A phenylalanine in a loop of the target, a bacterial 5'-deoxynucleotidase, lay at the centre of the site addressed by a 91-residue helical minibinder. All structures and binding effects described here were computed, and none was measured.

Target sequence: MTNLYKKITHFVFELSNLKKFKHCGTKFAGIKDPDSLAEHALRASQIAYILAKLEEADIGKCILMTLTHDNGEIRVGDQHKISRRYFDIKPFEHKAFADQTRNLPRKIGRPLVELHQEFEDQKTLESHIARDADILETAFQAKEYYDNGYKTAKLWIESVKKQLKTTSAKKILKEMEKTHFTEWLTS

Starting binder sequence: GLMRELNRAYARVVGLIAEDQGDNAAYRFIRELRQTVDEGAGLPPEEIVERVRPLAERVARRFKDPAAAQRYRRAAEVFLQIFLRVLRADS

A model of the two together, with the target as the first chain:
Amino acid sequence: MTNLYKKITHFVFELSNLKKFKHCGTKFAGIKDPDSLAEHALRASQIAYILAKLEEADIGKCILMTLTHDNGEIRVGDQHKISRRYFDIKPFEHKAFADQTRNLPRKIGRPLVELHQEFEDQKTLESHIARDADILETAFQAKEYYDNGYKTAKLWIESVKKQLKTTSAKKILKEMEKTHFTEWLTS
Amino acid sequence: GLMRELNRAYARVVGLIAEDQGDNAAYRFIRELRQTVDEGAGLPPEEIVERVRPLAERVARRFKDPAAAQRYRRAAEVFLQIFLRVLRADS
């Protein structure tokens, strides 16, 4: 009778692993304590809100796609090293996300799986915003490292610049490049 | 090309594991495979493949159905051979 809430509880406990898995930080030379998937998702989804407002897109879709896009990595692993060149993990990451949400009530789980598929397909404005938010967050992280002296982080910023699709994200990146990450402290 | 063949072979291996041992076993294989390859960065292609082989064999021993185990062993060997070809071409 209460299996619904036990299944929700299992889902919520599984999300704790987002706090334990490291986001992409090891690709920056000299970084020993990279941010977690949870820390990345927090800032990225706030960027997604801003981009959605500026682009007049569906805010809820943009936030949810960005917030949940890495949840499947709990099961398949987060890899940004040489193995990524050889093994396409996207179908298995999506399946893992579907498996994580399978036991949630259909009205809760099905929309999340559909949004995850929309994010993977990259065919809508909302999915472009969500991906831009995702990679723009990593560019901000790289800028912080760069301003702290990690010169190779510039390569990551340039890579993100080439991938951004929305006008708003491109404008924000240009301003980020001209702004020392500590300037807000004296504004 | 070779990359499409690799990913087809990879997906077949993952699918066979999922069918016999369940999705969690398939996810574990994916994680361990990727970790093994990443830890072998810079090693010769042959050495990378030889590090993956014990993983594939451990998975084979956990199969519940002997006929499925034999299909898996064949698919795993095809996968390893294609992966070796890809690594050699990339080096």

That residue, target Phe87, was surrounded by side chains from binder helices 1, 2 and 4, with the target's Tyr86 and Phe92 nearby. Each round mutated the incumbent, the best design up to that point.

Round 1 changed phenylalanine 83 to tryptophan in binder helix 4, and predicted binding was essentially unchanged. The phenylalanine had touched target Tyr86 and Phe87, whereas the larger ring reached only Phe87, and binder Asp90 lost its salt bridge to target Arg85. The starting design remained the incumbent.

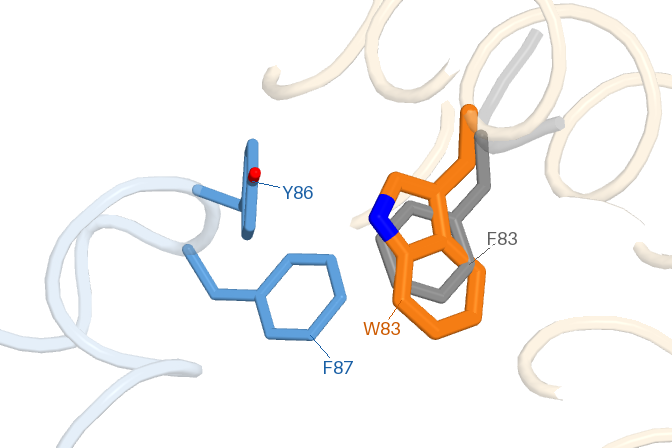
Phenylalanine 83 to tryptophan beside target Tyr86 and Phe87, with the old side chain in gray, the new in orange and target residues in blue. Only one of the repeated predictions is pictured each time, with dashes for its possible hydrogen bonds; the text counts only contacts that most of the models share.

Round 2 converted tyrosine 10 to phenylalanine in helix 1, a predicted gain that was carried forward. Both rings lay against target Phe87 and Phe92, so removing the hydroxyl may have spared a polar group an unfavorable setting. Binder Asn7 also gained contact with target Asp88, and binder Arg34 a hydrogen bond to target Ser83.

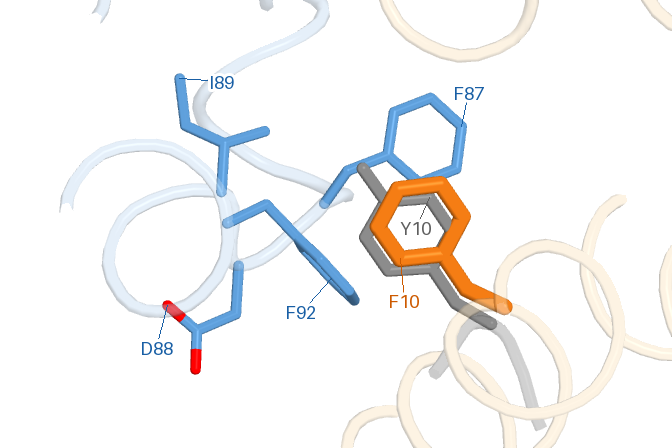
Tyrosine 10 to phenylalanine near target Phe87, Ile89 and Phe92.

Round 3 mutated aspartate 38 to tyrosine in helix 2 and scored below the incumbent. The aspartate had hydrogen-bonded to the backbone of target Ile82 and Ser83 and to the Ser83 side chain. Tyrosine instead met target Lys27, Phe28 and His80, which apparently did not make up for those bonds.

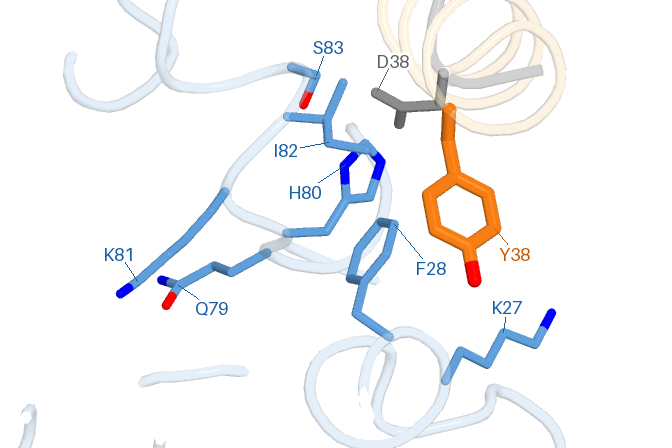
Aspartate 38 to tyrosine near target Lys27, Phe28, His80 and Ser83.

In round 4, phenylalanine 10 to valine made the binder far less likely to bind, by the model. Valine still touched target Phe87 but no longer reached Phe92, suggesting that it was too short to span the two rings.

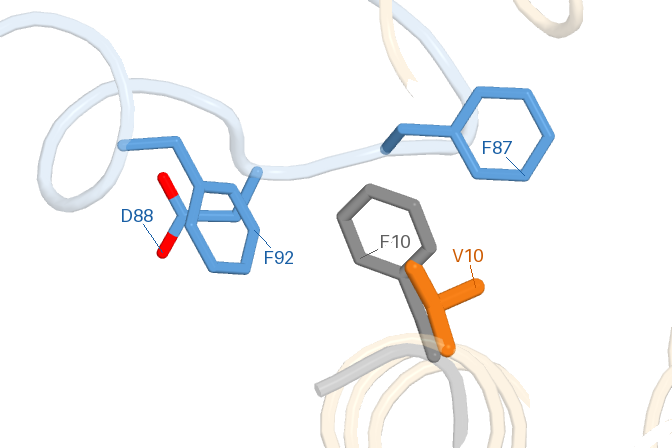
Phenylalanine 10 to valine near target Phe87 and Phe92.

Round 5 took tyrosine 27 to alanine in helix 2, and predicted affinity fell sharply. The tyrosine had rested against target Arg75, Val76, Ala96 and Asp99 and hydrogen-bonded to Asp99. Alanine retained only the Arg75 contact, so the loss probably reflected both the missing ring and the missing hydroxyl.

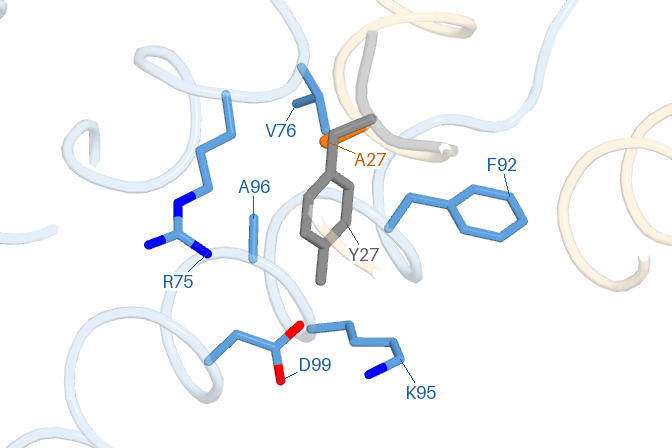
Tyrosine 27 to alanine near target Arg75, Val76, Ala96 and Asp99.

Round 6 combined leucine 6 to isoleucine with asparagine 7 to leucine in helix 1, giving a large predicted loss. Binder Leu6 had contacted target Tyr86 and Phe87, while Asn7 had hydrogen-bonded to the backbone of target Tyr86 and Asp88, which a leucine side chain cannot do. The mutant could not be placed reliably on the target, and neither mutation could be blamed individually.

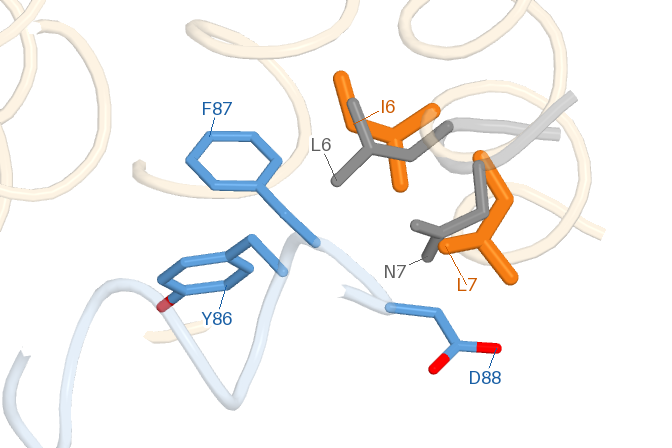
Leucine 6 to isoleucine and asparagine 7 to leucine near target Tyr86, Phe87 and Asp88.

With arginine 34 to methionine in helix 2, round 7 improved predicted binding and supplied a new incumbent. Arginine had hydrogen-bonded to target Ser83 and the backbone of Val76 and Gly77. Methionine gave up those bonds, kept touching Ser83 and Ile89, and added Gln79 and Phe87. A nonpolar chain seemed better suited to this partly hydrophobic recess.

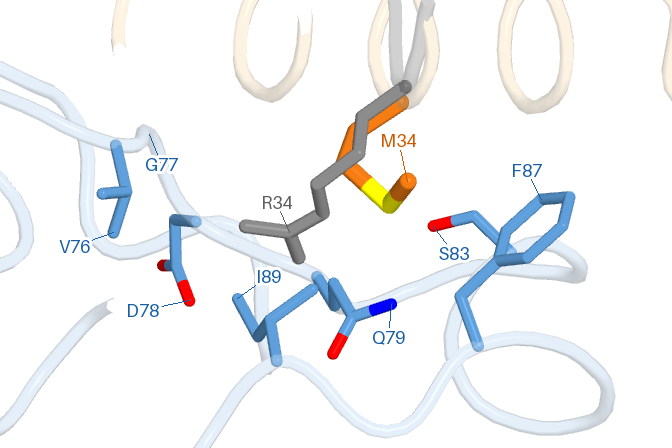
Arginine 34 to methionine near target Gln79, Ser83, Phe87 and Ile89.

Round 8 changed the binder's isoleucine 82 to threonine in helix 4, with no clear predicted effect. Neither side chain made lasting contact with the target, and the incumbent was retained.

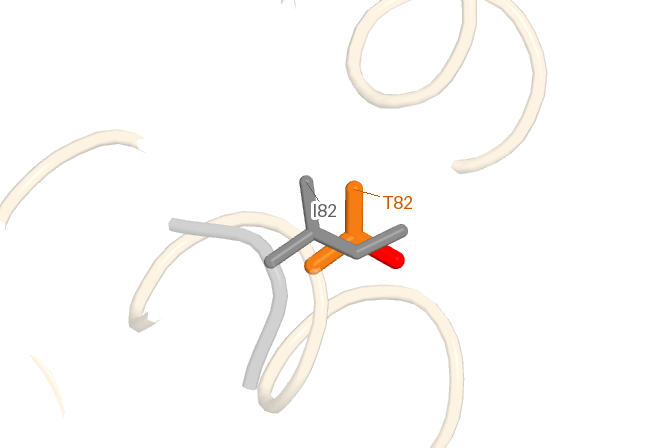
Binder isoleucine 82 to threonine, with no target residue close enough to be drawn.

Round 9 tested methionine 34 to leucine, which scored about level with the incumbent. Leucine met the same target residues, Gln79, Ser83, Phe87 and Ile89, suggesting that nonpolar bulk mattered more than the sulfur. Methionine stayed.

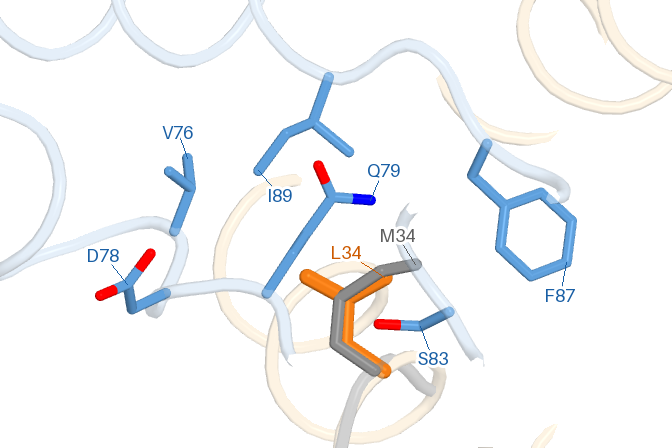
Methionine 34 to leucine near target Gln79, Ser83, Phe87 and Ile89.

In round 10, phenylalanine 10 to glycine greatly reduced predicted binding. The incumbent's ring had lain against target Phe87, Ile89 and Phe92, and glycine held none of these contacts. Its flexibility may also have destabilized helix 1.

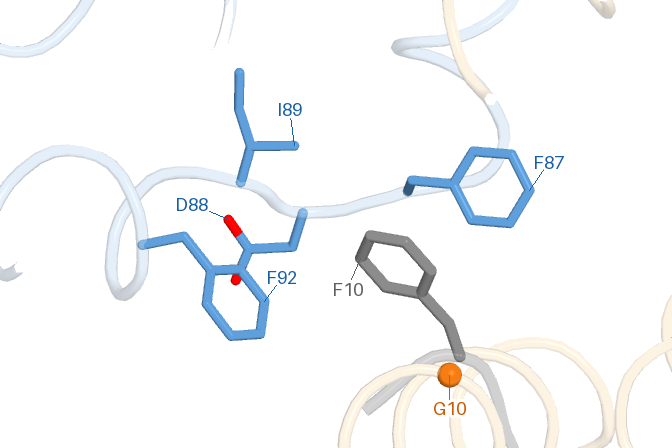
Phenylalanine 10 to glycine near target Phe87, Ile89 and Phe92.

Round 11, phenylalanine 10 to glutamate, scored far below the incumbent. Glutamate touched only target Phe87, and its charge was probably unwelcome among nonpolar groups. The disruption spread along helix 1, where binder Leu6 lost contact with target Tyr86 and Asn7 lost its hydrogen bonds to the target backbone.

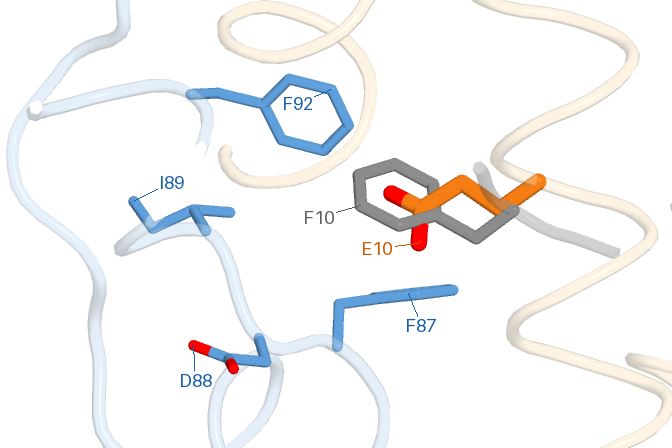
Phenylalanine 10 to glutamate near target Phe87, Ile89 and Phe92.

Round 12 paired alanine 11 to asparagine with aspartate 38 to alanine, and predicted affinity fell. Binder position 11, in helix 1, only grazed target Phe92 in either form. Ala38 touched target His80 and bonded to Ser83 through its own backbone, but lacked the carboxylate's hydrogen bonds. That was a plausible cause, although the mutations were not tested separately.

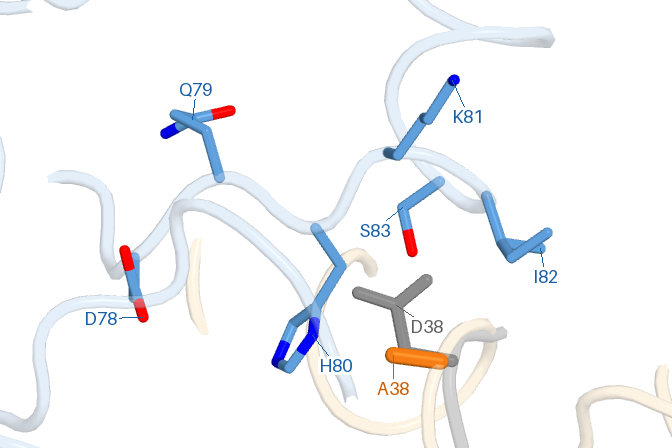
Aspartate 38 to alanine near target His80, Ile82 and Ser83.

Round 13 mutated aspartate 38 to tryptophan, a predicted loss. The indole contacted target Lys27, Phe28, His80 and Ile82 but formed none of the aspartate's hydrogen bonds. As with tyrosine, aromatic surface appeared a poor substitute for them.

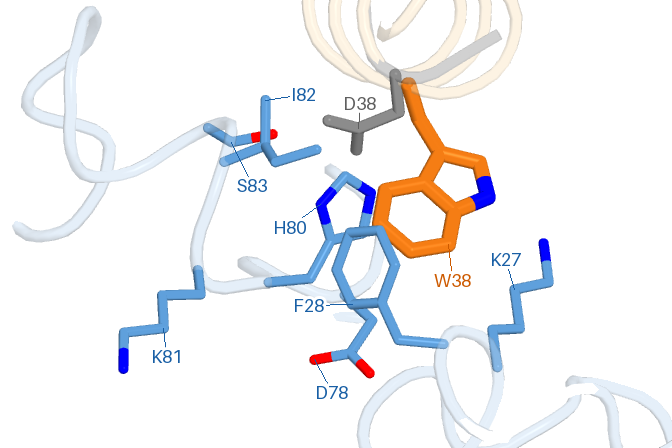
Aspartate 38 to tryptophan near target Lys27, Phe28, His80 and Ile82.

Round 14 introduced aspartate 23 to asparagine in helix 2 and alanine 68 to glycine in helix 4; predicted affinity rose, and both were carried forward. Binder Asp23 had formed a salt bridge with target Lys95 but sat near the like-charged Asp99. Asparagine gave up the bridge and hydrogen-bonded to Asp99, while binder Asn24 gained a hydrogen bond to target Arg75. Position 68 had no persistent target contact before or after. Relief of repulsion was a plausible explanation, though a contribution from the glycine could not be excluded.

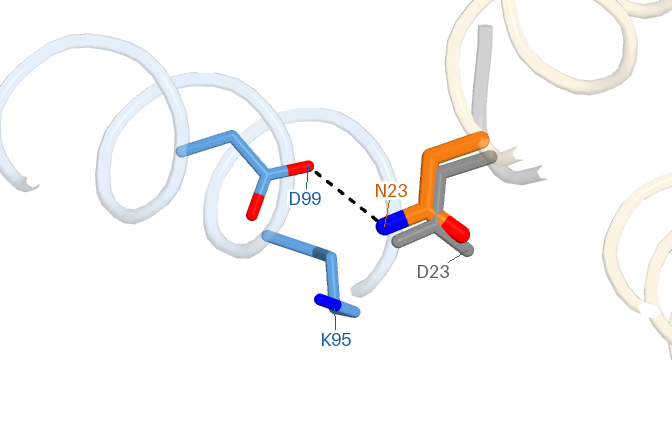
Aspartate 23 to asparagine near target Lys95 and Asp99.

In round 15, asparagine 23 to glycine reduced predicted binding. Glycine lost the hydrogen bond to target Asp99 and scarcely reached it, suggesting that the amide contributed more than the mere absence of charge.

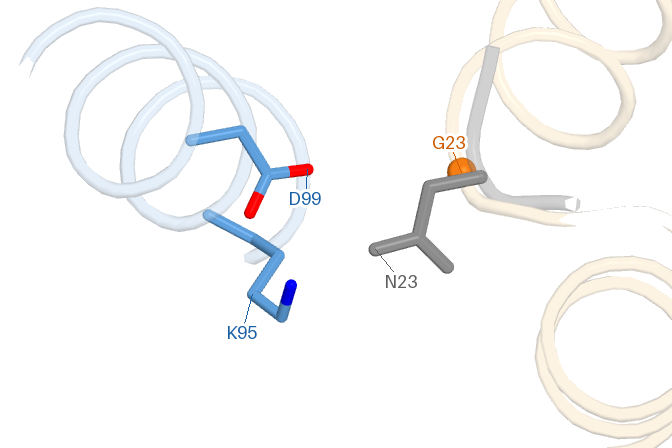
Asparagine 23 to glycine near target Lys95 and Asp99.

The round 14 design was the best overall, with a confidently modelled interface and predicted binding far above that of the start. It carried tyrosine 10 to phenylalanine, aspartate 23 to asparagine, arginine 34 to methionine and alanine 68 to glycine.

Final binder sequence: GLMRELNRAFARVVGLIAEDQGNNAAYRFIRELMQTVDEGAGLPPEEIVERVRPLAERVARRFKDPAGAQRYRRAAEVFLQIFLRVLRADS

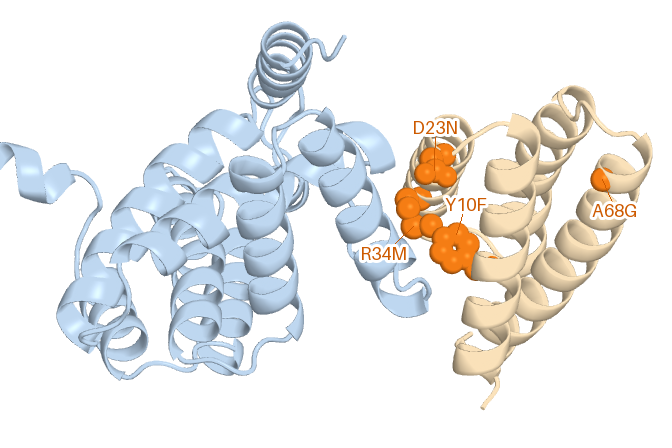
The final complex, with the target in pale blue, the binder in pale orange and side chains that differ from the start as orange spheres.

Overall, the predictions favored a nonpolar core against target Phe87, Ile89 and Phe92, with phenylalanine at binder position 10 and methionine or leucine at 34. Around that core they favored hydrogen-bonding side chains on the binder: Tyr27 and the neutral Asn23 facing target Asp99, and Asp38 facing target Ser83. They also favored keeping the binder's Leu6 and Asn7 against target Tyr86 to Asp88, although these were tested only as a pair. The changes to avoid, by the model, were small or charged residues at binder position 10, loss of the side chain at 23 or 27, and bulky aromatics at 38.